The surface covered by the nanobody was a stretch of helix and adjoining loop on a Rab-GAP TBC domain-containing protein from Rhodosorus marinus, where hydrophobic side chains lay among charged ones. All structures and changes in binding described here were computed, and none was measured in the laboratory.

Target sequence: MGDFYVMKMSQVRVYLNVHSYLLQAEIPDVYYHFKRHKVNPDLYMVNWVMSLFSKTTPLELTCRLWDVLLLDGDVGIFRIALGLIKHIAKVFTRCNQDECLHLLTKYPMYENNDEVIASVRSVSLSKRKFNKVVSKCKSEMRKGETVS

Starting nanobody: QVQLVESGGGSVQAGGSLRLSCAASGYTDSILVMGWFRQAPGKEREGVAALRTLSGETYYADSVKGRFTVSLDNAKNTVYLQMNSLKPEDTALYYCAALRLPPEYFLRPEEYDYWGQGTQVTVSA

Structure prediction before any mutation:
Amino acid sequence: MGDFYVMKMSQVRVYLNVHSYLLQAEIPDVYYHFKRHKVNPDLYMVNWVMSLFSKTTPLELTCRLWDVLLLDGDVGIFRIALGLIKHIAKVFTRCNQDECLHLLTKYPMYENNDEVIASVRSVSLSKRKFNKVVSKCKSEMRKGETVS
Amino acid sequence: QVQLVESGGGSVQAGGSLRLSCAASGYTDSILVMGWFRQAPGKEREGVAALRTLSGETYYADSVKGRFTVSLDNAKNTVYLQMNSLKPEDTALYYCAALRLPPEYFLRPEEYDYWGQGTQVTVSA
């Protein structure tokens, strides 16, 4: 949470790359579908993080997601992002670009959000794995900045 | 909460035309698919036509292709079914239906969340 509120644009880019890497690892069908349809993480992730999902998810779901954030900290942001996508992954693969962006900005309303929260909790993302991916993404960006 | 209200049904002779309307209200900005279904007496409800609300892409049952056209009009939240070259076998109660999420099968009634009350179409020989 803190890193997104006070971070530089280069740090934002690191976290967008982290999300993209994790999305490919956890939900490859959606990763490639988003790539084909030009649904880049910068179109939705910054808004998700800056509002803590409050502008894109229905109020009751937002409150449940905030409970996850209180327990998990910064890693929780990435678990939530992957879990929201994972929950409707099959739907995304049936969507064109406009429909993908619609669902990423106006997440579906459910009478009971237990299944959405279960999808968030099902994301295989430990703090250790998260830190490895962050380090990998930082290293790859630095290689792109230097002539070797 | 989405409410769907159909109108435009009636009686017409074979070869005639009718235009059905479906007005949606409530949380309609979350609706990504709208469709038309029909049920003749003693038969199961069947898909007629559907469209994706954002792109306008359409889907039709083989029995109505070339005769029926589904569209969204300038009045947002209203879908139309233009029915031309009507046949007696088109006689049915016609239903408007809506979905928040694009389905695997656009013309399967089991996929749809919201339903109207229906409007009767009767085509005489």
């Amino acid at each position: 949470m803190g890193d997104f509120y006070v971070m530089k644009m280069s740090q934002v880019r690191v976290y967008l790359n982290v999300h993209s890497y994790l999305l490919q690892a956890e939900i490859p069908d959606v990763y490639y579908h988003f790539k084909r349809h030009k649904v880049n993480p910068d179109l939705y992730m910054v808004n998700w993080v800056m509002s803590l999902f409050s502008k894109t998810t229905p109020l009751e779901l937002t409150c449940r997601l905030w409970d996850v954030l209180l327990l998990d900290g910064d890693v929780g942001i990435f678990r939530i992002a992957l879990g929201l996508i994972k929950h409707i992954a099959k739907v995304f693969t049936r969507c064109n670009q406009d429909e993908c962006l619609h669902l990423l900005t106006k997440y579906p309303m459910y009478e009971n959000n237990d299944e959405v929260i279960a999808s968030v909790r099902s994301v295989s993302l430990s703090k250790r794995k998260f830190n490895k991916v962050v380090s990998k993404c930082k290293s790859e960006m630095r290689k792109g900045e230097t002539v070797s | 909460q989405v409410q769907l209200v159909e109108s435009g049904g009636g009686s017409v002779q074979a070869g005639g035309s009718l235009r059905l309307s479906c007005a949606a209200s409530g949380y309609t900005d979350s609706i990504l698919v709208m469709g038309w279904f029909r049920q003749a007496p003693g038969k199961e409800r069947e898909g007629v036509a559907a469209l994706r609300t954002l792109s306008g892409e359409t889907y039709y049952a083989d029995s109505v292709k070339g005769r029926f056209t589904v569209s969204l009009d300038n009045a947002k939240n209203t879908v139309y079914l233009q029915m031309n070259s009507l046949k007696p076998e088109d006689t049915a109660l016609y239903y408007c239906a809506a979905l928040r999420l694009p389905p695997e099968y656009f013309l399967r009634p089991e996929e749809y969340d919201y339903w109207g009350q229906g409007t009767q179409v009767t085509v005489s020989a």

Residues were numbered sequentially along each chain, without an antibody numbering scheme. In the starting model, CDR1 placed Y27 against target M109, D29 in a salt bridge with target K106, and L32 against target H102 and L103. In CDR2, R52 paired with target E99 and hydrogen-bonded to the target backbone at R94, while L54 lay across target D98, E99 and H102. In CDR3, R100 bonded to the backbone of target M109, L101 met target V91, L103 and P108, and P102 engaged target R94 and C95. Every swap was made in the nanobody, and each mutant was compared with its parent, the best design up to that point.

Under the CDR3 swap P103S, interaction with the target was predicted to be strongly disfavoured. The proline had only grazed target R94, yet with serine no reliable binding pose emerged. So slight a contact did not explain the loss, and the proline ring may instead have held the loop in shape.

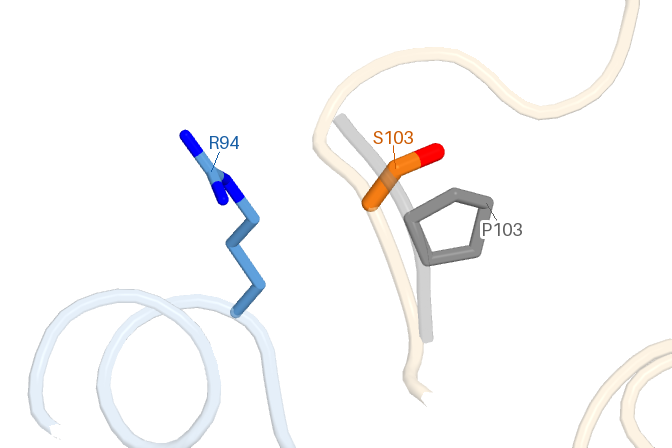
Swap P103S beside target R94, with the old side chain in gray, the new one in orange and target residues in blue. These views use one predicted model apiece and draw its polar contacts as dashes; the text goes by what most predictions agree on, which may be fewer bonds.

The Y27K+D29N mutant was computed to bind about as well as the parent, which was kept. Both CDR1 contacts faded: K27 only brushed target M109, and neutral N29 lost the salt bridge to target K106. Nanobody P102 gained contact with target E99, which may have compensated.

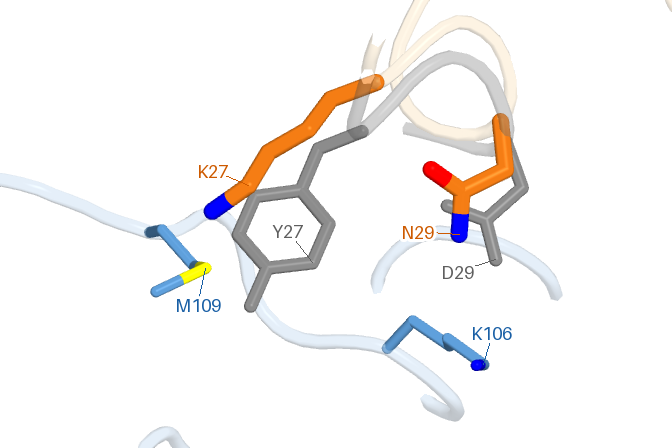
Swaps Y27K and D29N with target K106 and M109.

The CDR2 swap L54I outperformed the parent in the prediction and was carried forward. Isoleucine covered the same target residues as leucine, D98, E99 and H102, but the pose shifted, perhaps because its side chain branches closer to the backbone. Nanobody Y27 now reached target Y110 and E111, and D29 left target K106 to rest against P108. Nanobody L32 lost target H102, and R52 its bond to the target backbone at R94.

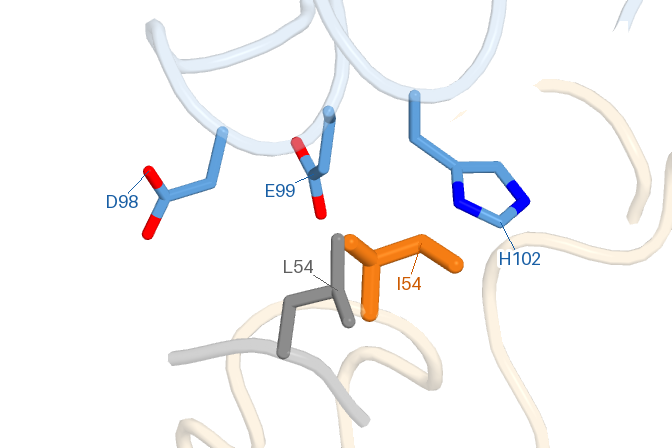
Swap L54I with target D98, E99 and H102.

With D29V+L32W in CDR1, the predicted interaction was heavily disfavoured, and the parent stood. D29 had been hydrogen-bonded to the backbone of target M109 and L32 had rested on target L103, but the mutant could not be placed with confidence. Valine cannot make that side-chain bond and tryptophan may have been too large, although the two effects were not separated.

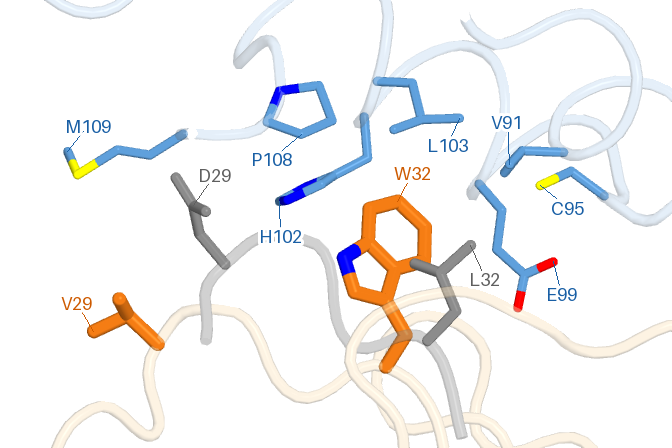
Swaps D29V and L32W among target V91, C95, E99, H102, L103, P108 and M109.

The D29Y mutant, set against the parent, was a much weaker predicted binder. Tyrosine lay against target K106 and M109 but gave up the aspartate's backbone bond and its contact with target P108. Nanobody Y27 also lost target Y110, L101 lost target K90, and P102 lost its hydrogen bond to target R94. A bulky ring at this position apparently disturbed the seating of both CDR1 and CDR3.

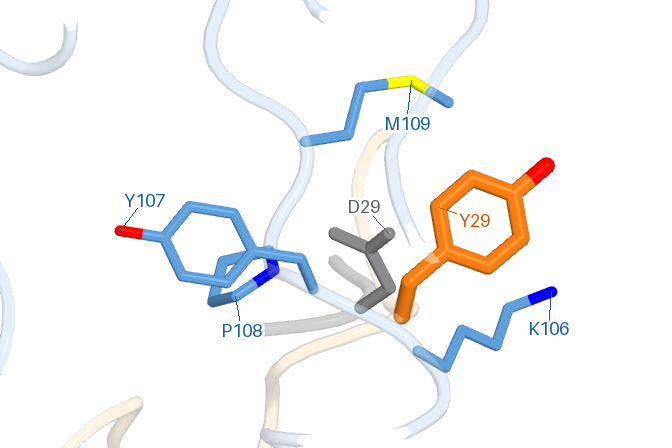
Swap D29Y with target K106, Y107, P108 and M109.

The pair I54Y+P102F was expected to underperform the parent by a wide margin. I54 had covered target D98, E99 and H102, and P102 had sat against target R94, but with both replaced no dependable pose was found. Either aromatic ring could have crowded the helix, and removing the proline could also have loosened CDR3.

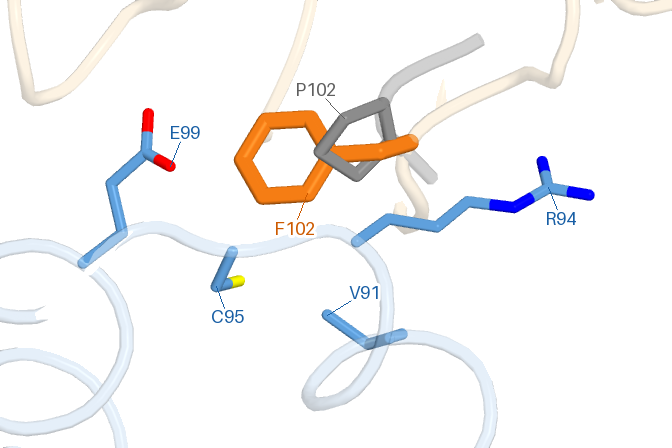
Swap P102F with target V91, R94, C95 and E99.

Under D29N+L101Y, interaction was predicted to be favoured, and this mutant became the parent. N29 kept the aspartate's bond to the backbone of target M109, added one to the backbone of Y107, and bonded through its own backbone to target H102. An amide donates as well as accepts hydrogen bonds, which plausibly suited the exposed backbone of this loop. In CDR3, Y101 retained target V91 and R94 but lost K90. Neither swap could be credited alone, and D29N had brought no gain earlier alongside Y27K.

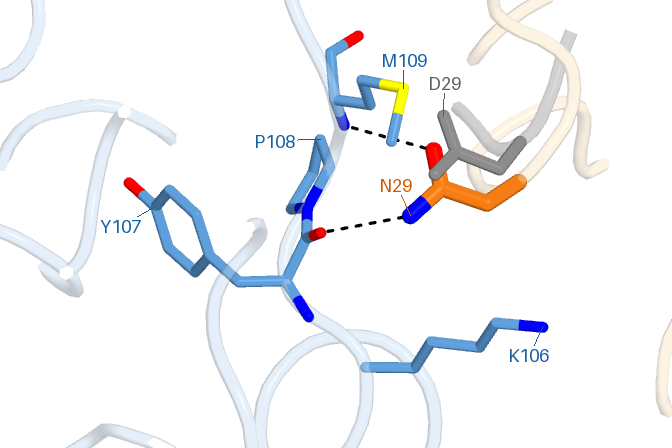
Swap D29N with target K106, Y107, P108 and M109.

The Y27K+S30G+Y101V mutant was modelled as an equivalent binder and was not retained. K27 lay along target M109, Y110 and E111 as tyrosine had, suggesting that a long aliphatic chain could stand in for the ring. G30 largely withdrew from target P108, and V101 kept target V91 without R94. Nanobody N29 exchanged its earlier hydrogen bonds for a backbone-to-backbone bond with target M109 and contact with K106.

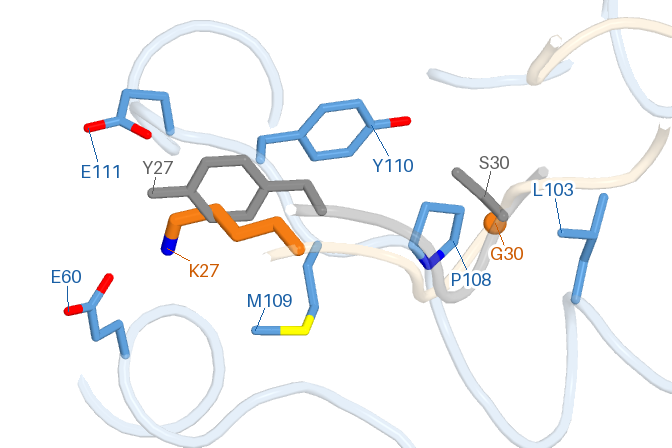
Swaps Y27K and S30G with target E60, L103, P108, M109, Y110 and E111.

The combination Y27K+S55P fell far below the parent in predicted binding. This time K27 held only target M109, losing Y110 and E111, while in CDR2 P55 gave up the serine's faint contact with target N96. Since Y27K had been tolerated in other company, the loss might have arisen from the proline or from the pairing.

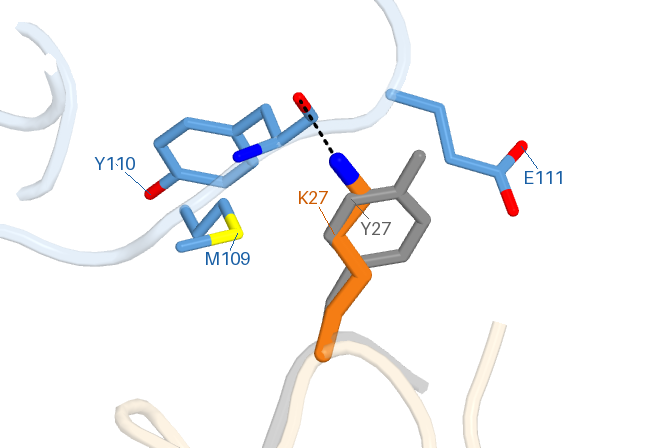
Swap Y27K with target M109, Y110 and E111.

With N29S+I54L+S55G, the computed interaction was essentially unaffected, and the parent remained. S29 kept only the backbone bond to target H102, and nanobody Y27 lost target E111. In CDR2, however, L54 added a backbone bond to target N96, and R52 regained its bond to the target backbone at R94, perhaps helped by the flexibility of G55. Gains in one loop seemed to offset losses in the other.

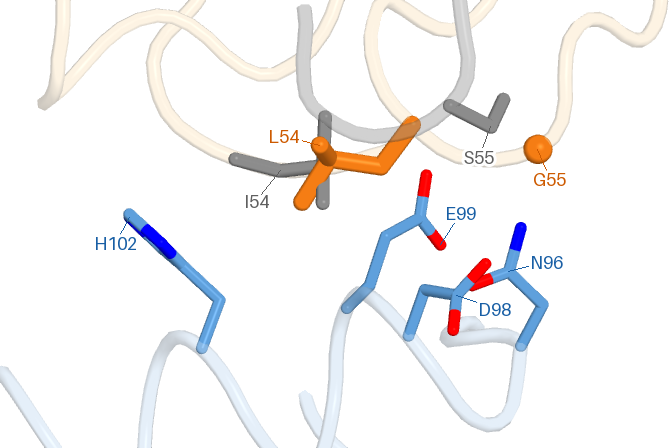
Swaps I54L and S55G with target N96, D98, E99 and H102.

The N29D+I54L+Y101Q mutant was a weaker predicted binder than the parent. D29 returned to its salt bridge with target K106 in place of the asparagine's hydrogen bonds, and nanobody Y27 slipped off target Y110 and E111. L54 covered the same residues as isoleucine, while Q101 kept target V91 but not R94. The interface resembled the starting one, suggesting that the salt bridge was a poor exchange for the wider hold on the target loop.

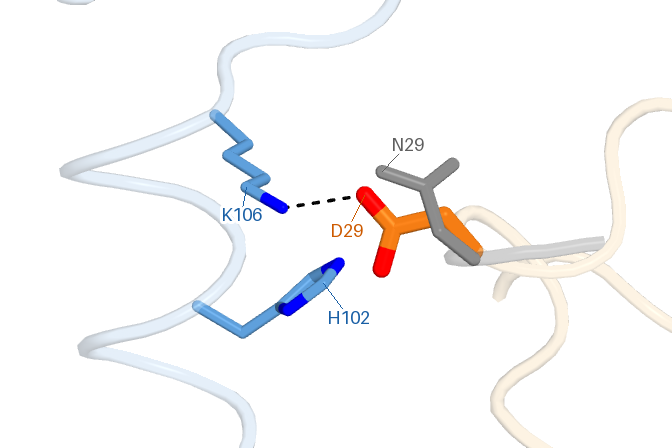
Swap N29D with target H102 and K106, the old binder laid onto the new pose.

The set S30G+S55P+Y101T was predicted to outperform the parent and replaced it. T101 maintained contact with target V91 and R94 despite its smaller size, G30 merely skimmed target L103 and P108, and P55 made no lasting contact. Nanobody R100 gained target Y110, and N29 traded its bond to target H102 and its side-chain bond to M109 for a backbone-to-backbone bond with M109. That pairing had appeared with S30G before, so glycine may have let CDR1 settle differently, though no swap was isolated. S55P was evidently not harmful in every setting.

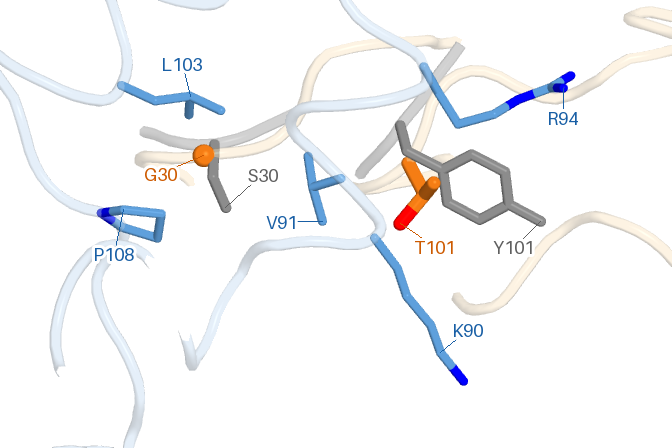
Swaps S30G and Y101T with target K90, V91, R94, L103 and P108.

Under N29Q+R52E, interaction was computed to be sharply disfavoured, so the parent was kept. N29 had bonded to the target backbone at Y107 and M109, and R52 had formed a salt bridge with target E99, whereas the mutant had no trustworthy pose. Glutamate probably repelled E99, and the longer glutamine may have overshot the loop backbone.

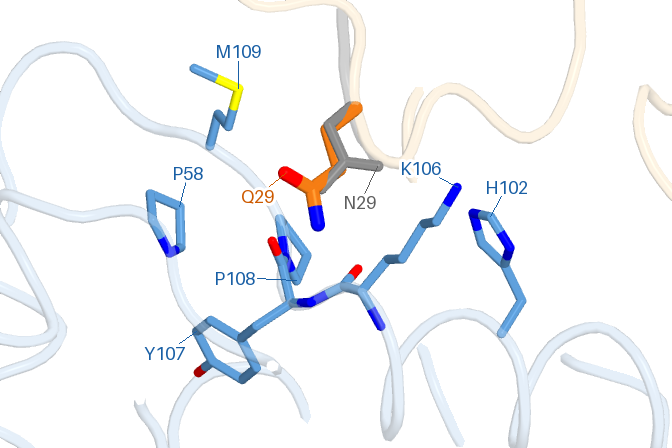
Swap N29Q with target P58, H102, K106, Y107, P108 and M109, the mutant laid onto the earlier design's pose.

The CDR3 mutant P103A+E104Y was expected to be a far weaker binder than the parent. Both original residues had only glanced off target R94, yet the model could no longer position the nanobody reliably. This agreed with a structural role for P103, although the tyrosine may have contributed.

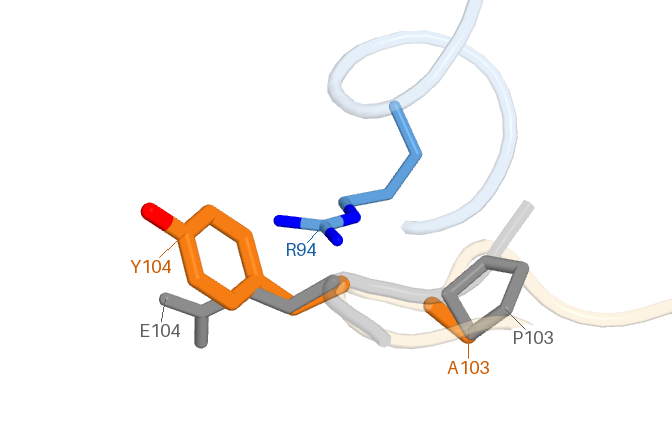
Swaps P103A and E104Y beside target R94, the mutant laid onto the earlier design's pose.

The set N29S+G30L+P103A greatly underperformed the parent in the prediction and was discarded. N29 had gripped the target loop, while G30 and P103 had scarcely met the target, and no credible pose survived their replacement. N29S had been tolerated in another combination, so suspicion fell more on the added bulk at position 30 and the missing proline.

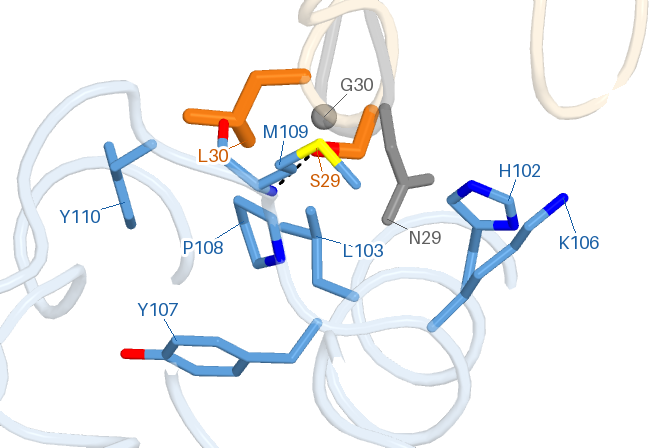
Swaps N29S and G30L with target H102, L103, K106, Y107, P108, M109 and Y110.

The best design overall therefore carried D29N+S30G+L54I+S55P+L101T relative to the start. It was predicted to bind far better than the starting nanobody, with a confidently modelled interface.

Final nanobody: QVQLVESGGGSVQAGGSLRLSCAASGYTNGILVMGWFRQAPGKEREGVAALRTIPGETYYADSVKGRFTVSLDNAKNTVYLQMNSLKPEDTALYYCAALRTPPEYFLRPEEYDYWGQGTQVTVSA

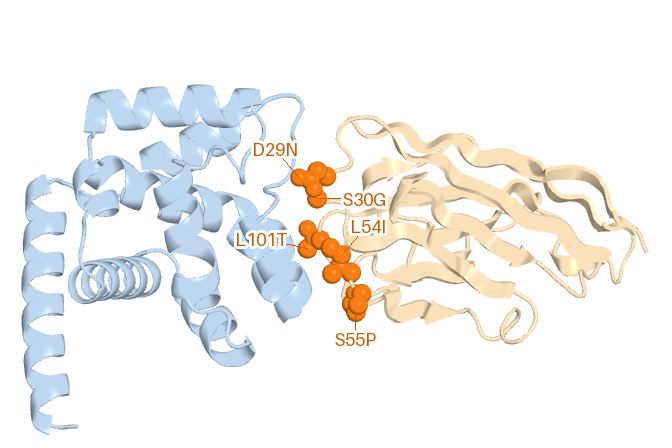
The final complex, with the target in pale blue, the binder in pale orange and side chains that differ from the start as orange spheres.

Taken together, the predictions favoured a binder that held both the target helix and the loop beyond it. On the loop, they favoured tyrosine at nanobody position 27 along target M109, Y110 and E111, asparagine at 29 to bond with the backbone of Y107 and M109, a small residue at 30, and R100 against target M109 and Y110. On the helix, the preferred design set L32 against target L103, the positive charge of R52 against target E99, and isoleucine at 54 across target D98, E99 and H102. Position 101 accepted side chains of varied size against target V91, with threonine in the best design, while P102 covered target R94 and C95.

The clearest things to avoid, as single swaps, were a large ring at nanobody position 29 and the loss of P103, whose every replacement accompanied a steep predicted decline despite its minimal contact. Aromatic residues at 32, 54, 102 or 104, leucine at 30 and a negative charge at 52 were also suspect, but were seen only in combinations. Lysine at 27 and proline at 55 fared differently depending on the swaps that accompanied them.